Editing a minibinder against an RNA 2',3'-cyclic phosphodiesterase

The target, from candidate division Zixibacteria, possibly one domain of the protein: MENIRTFIAVDIPQEIKMELDKLIIELRSYAPDIRWVRAANLHLTLRFLGDIPRNSISDLAAELSTNLAGFREFPIALSGVGAFPNLKRARIIWIGGGEGCERMAELAHIVEKSCIKLGFGEADKPFSCHLTIGRVKFPKGHEKLVSQIESMAFDSPLFEVGEVVIFKSELLPAGPRYTRLETVRL

The starting binder, 68 residues long: MSPAARRAYEKLRRRLEEIERRYPGQDYSEDKQAIDDFYALPPQLDSLDLDDFFNDLEEDLEELERRQ

Backbone model:
């Protein structure tokens, strides 16, 4: 019936979001024209599904709960600031995965298997443990931002990954709005 | 790249070519590169980031056309 733009992710603890927001505020002063991610929207994506039927959300949550039943919570940290494809031609500015992110890849693998079982197909891209903080409209004129990124370091404290969230994404003029649809505890 | 991502890339490319045809006196090289970067994004970038980037590019092209 109704389709929902859906993704599966790890939400970030508020303390880590606050640390990241301080970094984002600093970077924004060098490049206010970049589409910086709001603190509330910060997350680590496990799988993007695109538009899926609303009535499939409960089946997805149930399948994830089943397949994650023996998967214990684990600590991770975030480390480093980078860009895709590279800093010179940045389109996505991101915070990298640090300690513990091999467990994130294992988690993403189980999520992908669950999605395949329900008929959503394979992910378009291999899992990458990164946290998007900004999207660049025009790379021209950001030399000062690039210099700042190259000279800075970011390392988060360890935090627990204890749940997987199914999110709704709504495309709005002020940027996407994410709504938690289901939560699967580890 | 998925068939959906390829179709999205081709849609953006065609739309920019139409804008360039209508308004040929401007420099579109940065816009062309942004669309090509979308197609060439590295394997570390997930599908949500690709979809968000696509939607940002669509908005950018709408704004570009409006400024004409």
């Amino acid at each position: 019936m109704e389709n929902i733009r859906t993704f599966i992710a790890v939400d970030i603890p508020q303390e880590i979001k606050m640390e990241l927001d301080k970094l984002i505020i600093e970077l924004r002063s060098y490049a206010p024209d970049i589409r910086w991610v709001r603190a509330a929207n910060l997350h680590l994506t496990l799988r993007f599904l695109g538009d899926i039927p609303r009535n499939s959300i409960s089946d997805l949550a149930a399948e994830l709960s089943t397949n994650l039943a023996g998967f214990r919570e684990f600590p991770i940290a975030l480390s480093g600031v980078g860009a895709f494809p590279n800093l010179k031609r940045a389109r996505i500015i991101w915070i990298g995965g640090g300690e513990g992110c091999e467990r994130m890849a294992e988690l993403a693998h189980i999520v992908e298997k669950s999605c395949i079982k329900l008929g959503f197909g394979e992910a378009d891209k291999p899992f990458s443990c990164h946290l998007t903080i900004g999207r660049v409209k025009f790379p021209k004129g950001h030399e000062k931002l690039v210099s700042q990124i190259e000279s800075m370091a970011f390392d988060s404290p360890l935090f627990e990954v204890g749940e997987v969230v199914i999110f709704k994404s709504e495309l709005l003029p002020a940027g996407p709005r994410y709504t938690r649809l289901e939560t699967v505890r580890l | 790249m998925s068939p959906a991502a390829r179709r999205a890339y081709e849609k953006l490319r065609r739309r920019l070519e139409e804008i360039e045809r209508r308004y040929p006196g401007q420099d579109y090289s940065e816009d062309k590169q942004a669309i090509d970067d979308f197609y060439a994004l590295p394997p570390q970038l997930d599908s949500l980031d690709l979809d968000d980037f696509f939607n940002d590019l669509e908005e950018d092209l709408e704004e570009l056309e409006r400024r004409q």

The site combines strands and loops. It offers hydrophobic side chains such as Phe7, Phe48, Phe84 and Ile92, polar His130 and Thr132, and positive charges including Arg5, Arg35, Arg91 and Arg135. The binder meets it with helix 2, helix 3 and the loop between them. Every structure and outcome here is a computed prediction, and none is measured in an assay.

1. In the binder's loop, Leu45 rests on target Phe84 and Ile92, and Asp46 on target Thr45 and His130. Do Leu45→Asn and Asp46→Asn together make a stronger binder? No, it is predicted to bind about as well. Asn45 now meets target Phe127 and Asn46 target Arg47, so new contacts may offset the old. The starting binder remains the working design.

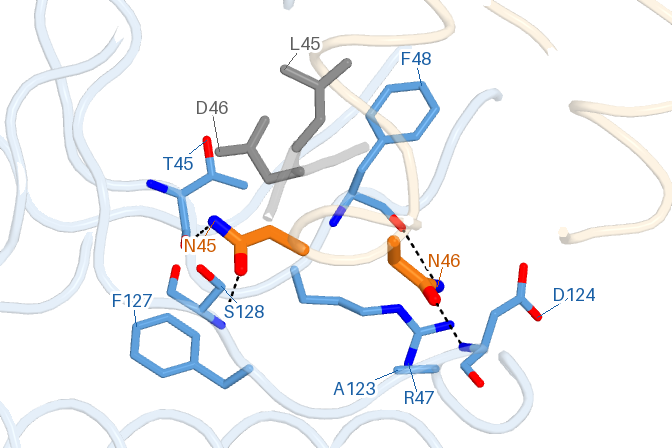
Leu45→Asn and Asp46→Asn near target Thr45, Arg47 and Phe127, with the old binder overlaid on the new pose, old side chains gray, new ones orange and target residues blue. Here and below, any dashes link polar atoms that lie close in one sampled model; the description keeps to bonds found in a majority of the models.

2. Gln33, on binder helix 2, only grazes target Arg89 and Arg91. Can you tell me whether Gln33→Met improves affinity? No, predicted affinity drops. The variant has no reliable placement, and such faint original contacts do not explain why. We discard it.

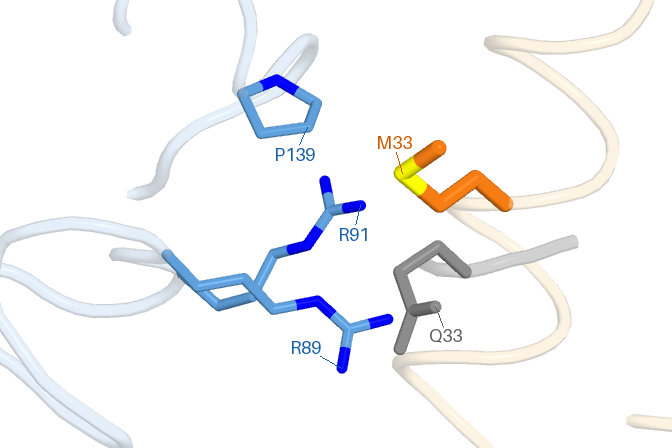
Gln33→Met with target Arg89, Arg91 and Pro139.

3. Asp52, on binder helix 3, forms a salt bridge with target Arg5 and lies against Arg135. Is binding lost with Asp52→Trp? Yes, modelled binding declines, and we drop the edit. No trustworthy pose emerges; a bulky, neutral ring probably suits these arginines poorly.

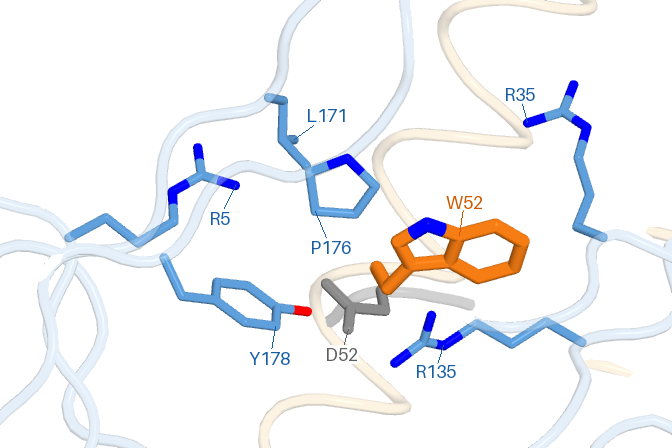
Asp52→Trp with target Arg5, Arg35 and Arg135.

4. Take the same aspartate beside target Arg5 and Arg135. Does Asp52→His hurt or help? Neither, by prediction, though the pose is uncertain. Histidine also gives up the negative charge, so tryptophan's bulk may be what costs it more. Asp52 stays.

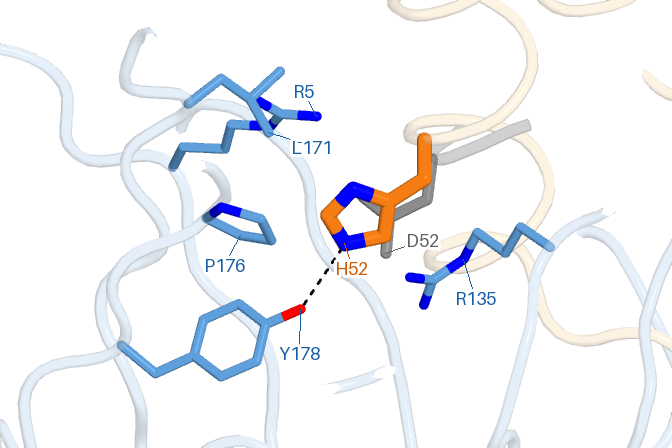
Asp52→His with target Arg5, Arg135 and Tyr178.

5. Return to binder Leu45, against target Phe84 and Ile92. Is the Leu45→Ala variant a stronger binder? Yes, it is predicted to be far stronger, and it becomes the working design. Ala45 still touches Phe84, binder Leu41 joins it there, and binder Glu30 pairs with target Lys140. A small side chain may let the loop settle better.

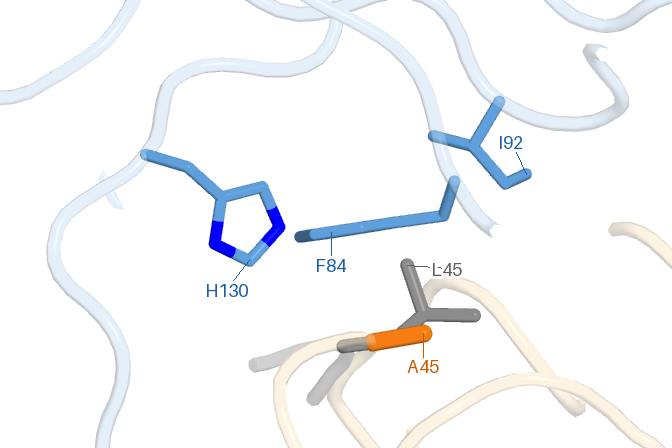
Leu45→Ala with target Phe84, Ile92 and His130.

6. Binder Asp46 touches target Thr45 and hydrogen-bonds to His130, while Leu48, on helix 3, nestles against target Phe7, Thr45 and Phe48. Would you expect Asp46→Tyr with Leu48→Ile to improve affinity? No, computed affinity drops sharply, and both are rejected. No dependable pose remains. Tyrosine's size or isoleucine's branching near the backbone could be responsible; the pair cannot tell us which.

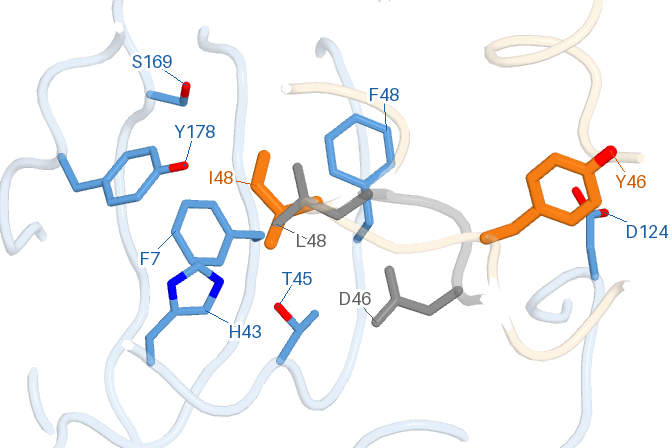
Asp46→Tyr and Leu48→Ile with target Phe7, His43, Thr45 and Phe48.

7. On binder helix 2, Ala34 just brushes target Arg91, and Phe38 has no lasting target contact. Is binding lost with Ala34→Phe and Phe38→His? No, the model predicts a gain, and both enter the working design. Phe34 lies against target Phe84, Arg91 and Ile92; His38 touches Phe84 and makes a backbone hydrogen bond with target Lys125. Filling out a hydrophobic patch plausibly helps, but the edits share the credit.

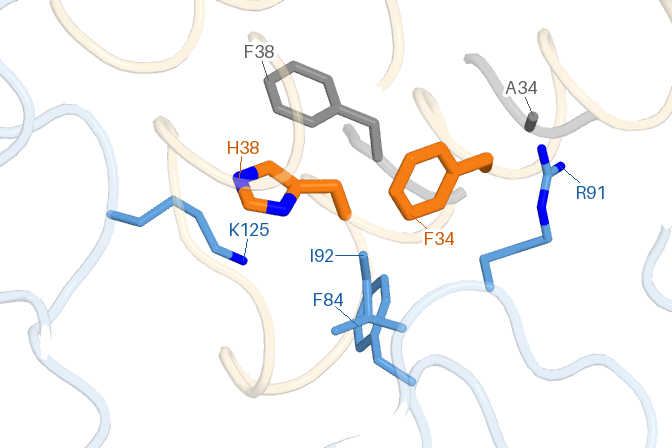
Ala34→Phe and Phe38→His with target Phe84, Arg91, Ile92 and Lys125, the old binder overlaid on the new pose.

8. Binder His38 now sits against target Phe84 and Lys125. Does His38→Tyr hurt or help? It hurts predicted binding badly, so histidine stays. Tyrosine keeps the same contacts, which leaves the result locally unexplained. Elsewhere, binder Asp49 loses its hydrogen bond to target His130 and binder Asp52 its salt bridge to Arg5, so the larger ring may disturb the wider fit.

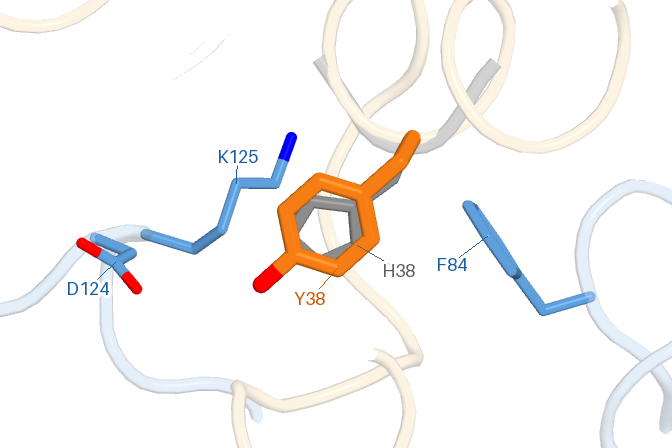
His38→Tyr with target Phe84, Asp124 and Lys125.

9. Also on binder helix 2, Asp37 touches target Phe84 and Pro85 and pairs with Arg89, while Tyr39 hydrogen-bonds to target Asp124 and leans on Lys125. Do Asp37→Asn and Tyr39→Asn give a stronger binder? No, a much weaker one is predicted, and we keep neither. Asn37 retains only Pro85, and Asn39 makes no consistent contact. Lost charge, lost reach or both could account for it.

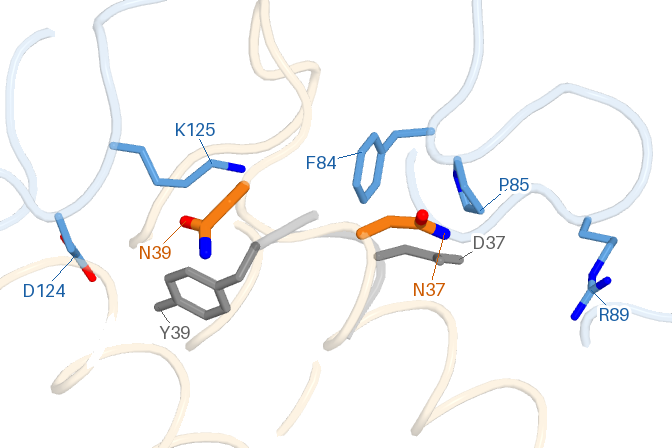
Asp37→Asn and Tyr39→Asn with target Pro85, Arg89, Asp124 and Lys125.

10. Consider binder His38 again, with its backbone hydrogen bond to target Lys125. Can you say whether His38→Leu improves affinity? No, modelled affinity falls steeply, and the edit is set aside. Leu38 has no stable hold on the target, and the pose shifts. Since tyrosine also fares poorly, this spot seems to favor a compact, polar ring.

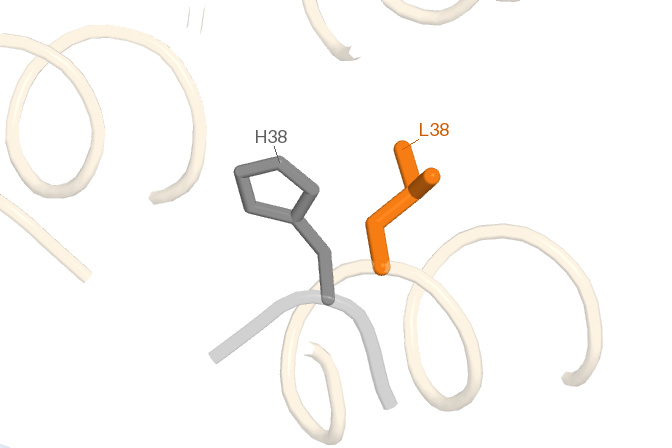
His38→Leu, with the old binder overlaid on the new pose and no target residue near enough to draw.

11. Binder Leu48 lies against target Phe7 and Phe48. Is binding lost with Leu48→Ala? Yes, computed binding declines greatly, so leucine stays. The variant cannot be placed with confidence. A methyl group is probably too small to fill the space against these rings.

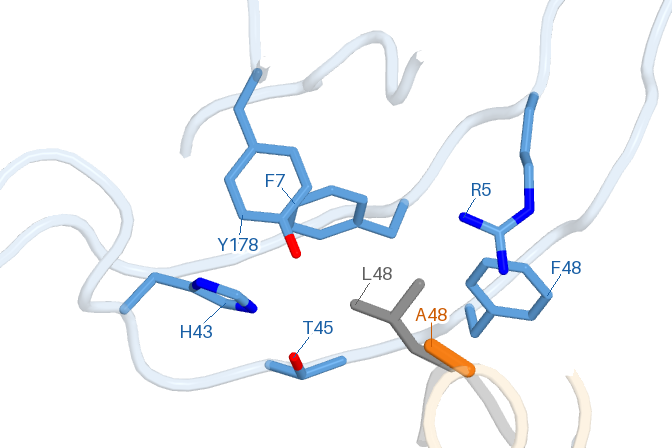
Leu48→Ala with target Phe7, His43, Thr45 and Phe48.

12. In the binder's loop, Pro43 touches target Pro126 and Ser128, making a backbone hydrogen bond with the latter. Does Pro43→Gly hurt or help? It helps greatly in the prediction and joins the working design. Gly43 gives up the packing but keeps the hydrogen bond, while binder Leu41 gains contact with target Phe84 and binder Glu30 a salt bridge to Lys140. Glycine's flexibility may let the loop seat more comfortably.

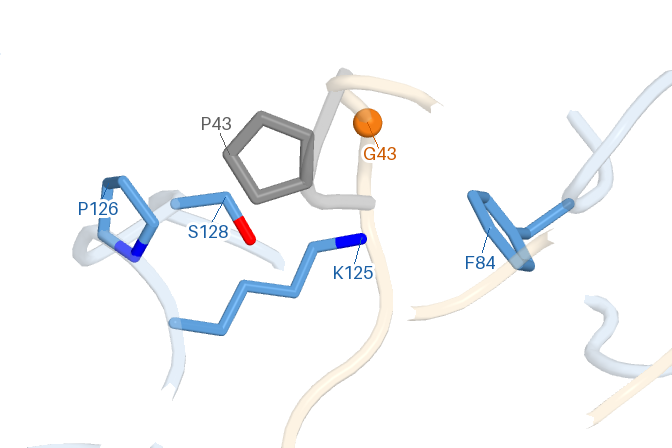
Pro43→Gly with target Lys125, Pro126 and Ser128.

13. Binder Asp37 still touches target Phe84 and Pro85 and pairs with Arg89. Is the Asp37→Glu variant a stronger binder? No, it is predicted to be far weaker, and we discard it. Its pose is unresolved. The charge is unchanged, so the extra length probably fits badly.

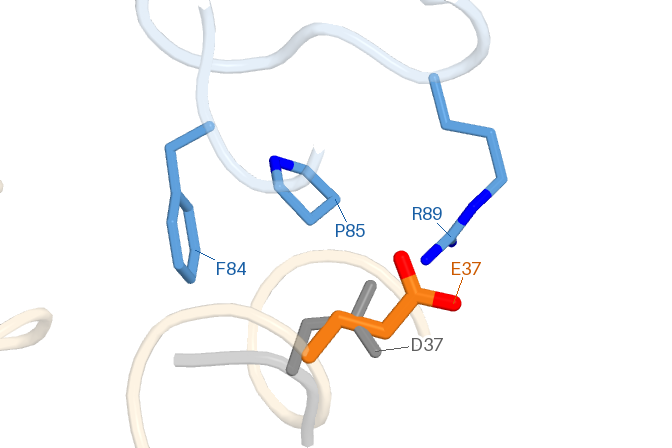
Asp37→Glu with target Phe84, Pro85 and Arg89, the variant overlaid on the earlier design's pose.

14. Binder Phe34 covers target Phe84, Arg91 and Ile92. Would you say Phe34→Leu improves affinity? No, predicted affinity drops heavily, and phenylalanine stays. No convincing pose is found. Leucine is hydrophobic too, but likely lacks the broad, flat face that suits this patch.

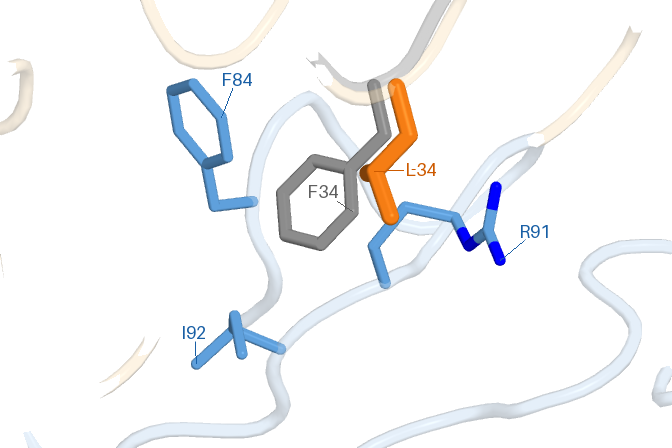
Phe34→Leu with target Phe84, Arg91 and Ile92, the variant overlaid on the earlier design's pose.

15. Binder Asp46 lies against target Thr45 and His130. Is binding lost with Asp46→Arg? Yes, modelled binding declines severely, and the edit is rejected. The placement becomes unreliable. A long, positive side chain probably suits this arginine-rich site poorly; asparagine, tolerated in round 1's pair, is short and neutral.

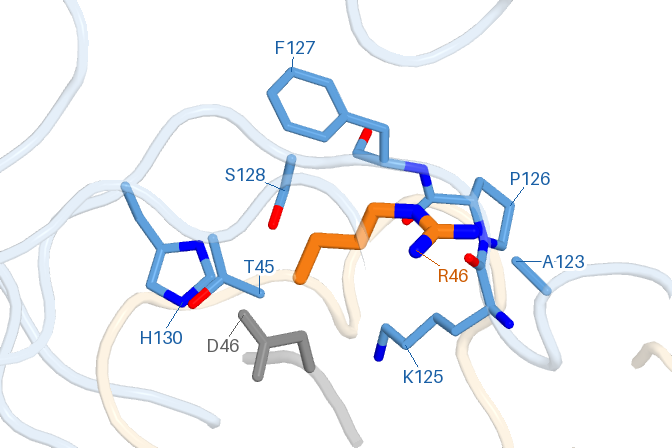
Asp46→Arg with target Thr45, Lys125 and His130, the variant overlaid on the earlier design's pose.

16. Ala5, on binder helix 1, scarcely reaches target Asp124, while Asp51, on helix 3, pairs with target Arg5 and touches Phe48. Do Ala5→Tyr and Asp51→Trp hurt or help? They hurt predicted binding, and neither is kept. Tyr5 meets target Asp124 and Lys125, and Trp51 still touches Phe48. However, its salt bridge is gone, as is the one between binder Asp52 and target Arg135. The added packing may not repay those losses, though neither edit is tested alone.

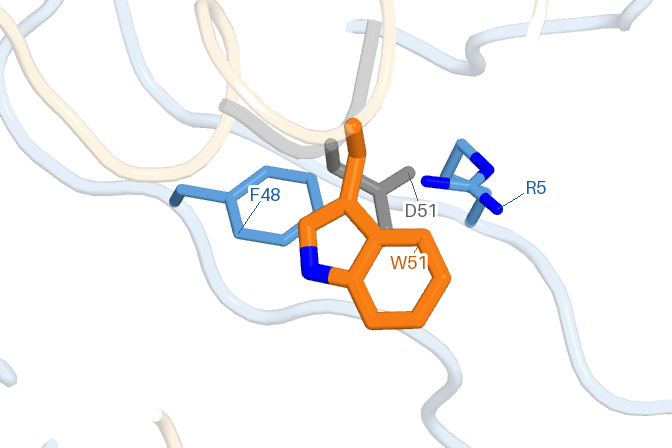
Asp51→Trp with target Arg5 and Phe48.

The best design overall comes from round 12 and carries Ala34→Phe, Phe38→His, Pro43→Gly and Leu45→Ala. It is predicted to bind far better than the start, with a confidently modelled interface.

Its sequence: MSPAARRAYEKLRRRLEEIERRYPGQDYSEDKQFIDDHYALPGQADSLDLDDFFNDLEEDLEELERRQ

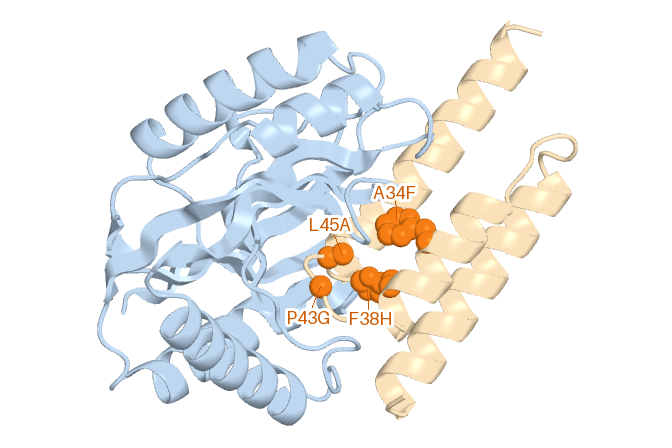
The final complex, with the target pale blue, the binder pale orange and side chains that differ from the start as orange spheres.

So what does this target want? The predictions favor well-fitted hydrophobic anchors: binder Phe34 on target Phe84, Arg91 and Ile92, and binder Leu48 against target Phe7 and Phe48. On helix 2 they also favor short, acidic Asp37 beside target Arg89 and compact, polar His38 at target Lys125. In the binder's loop, they prefer glycine at 43, alanine at 45 and a short polar residue at 46.

Helix 3 supplies the acidic face. Binder Asp51, Asp52, Asp56 and Asp60 meet the target's Arg5, Arg35, Arg135 and Lys137, and binder Asp49 hydrogen-bonds to target His130 and Thr132, although positions 49, 56 and 60 are never varied. The predictions argue against shrinking the anchors, lengthening Asp37, putting tyrosine or leucine at 38, and placing arginine at 46 or tryptophan at 52.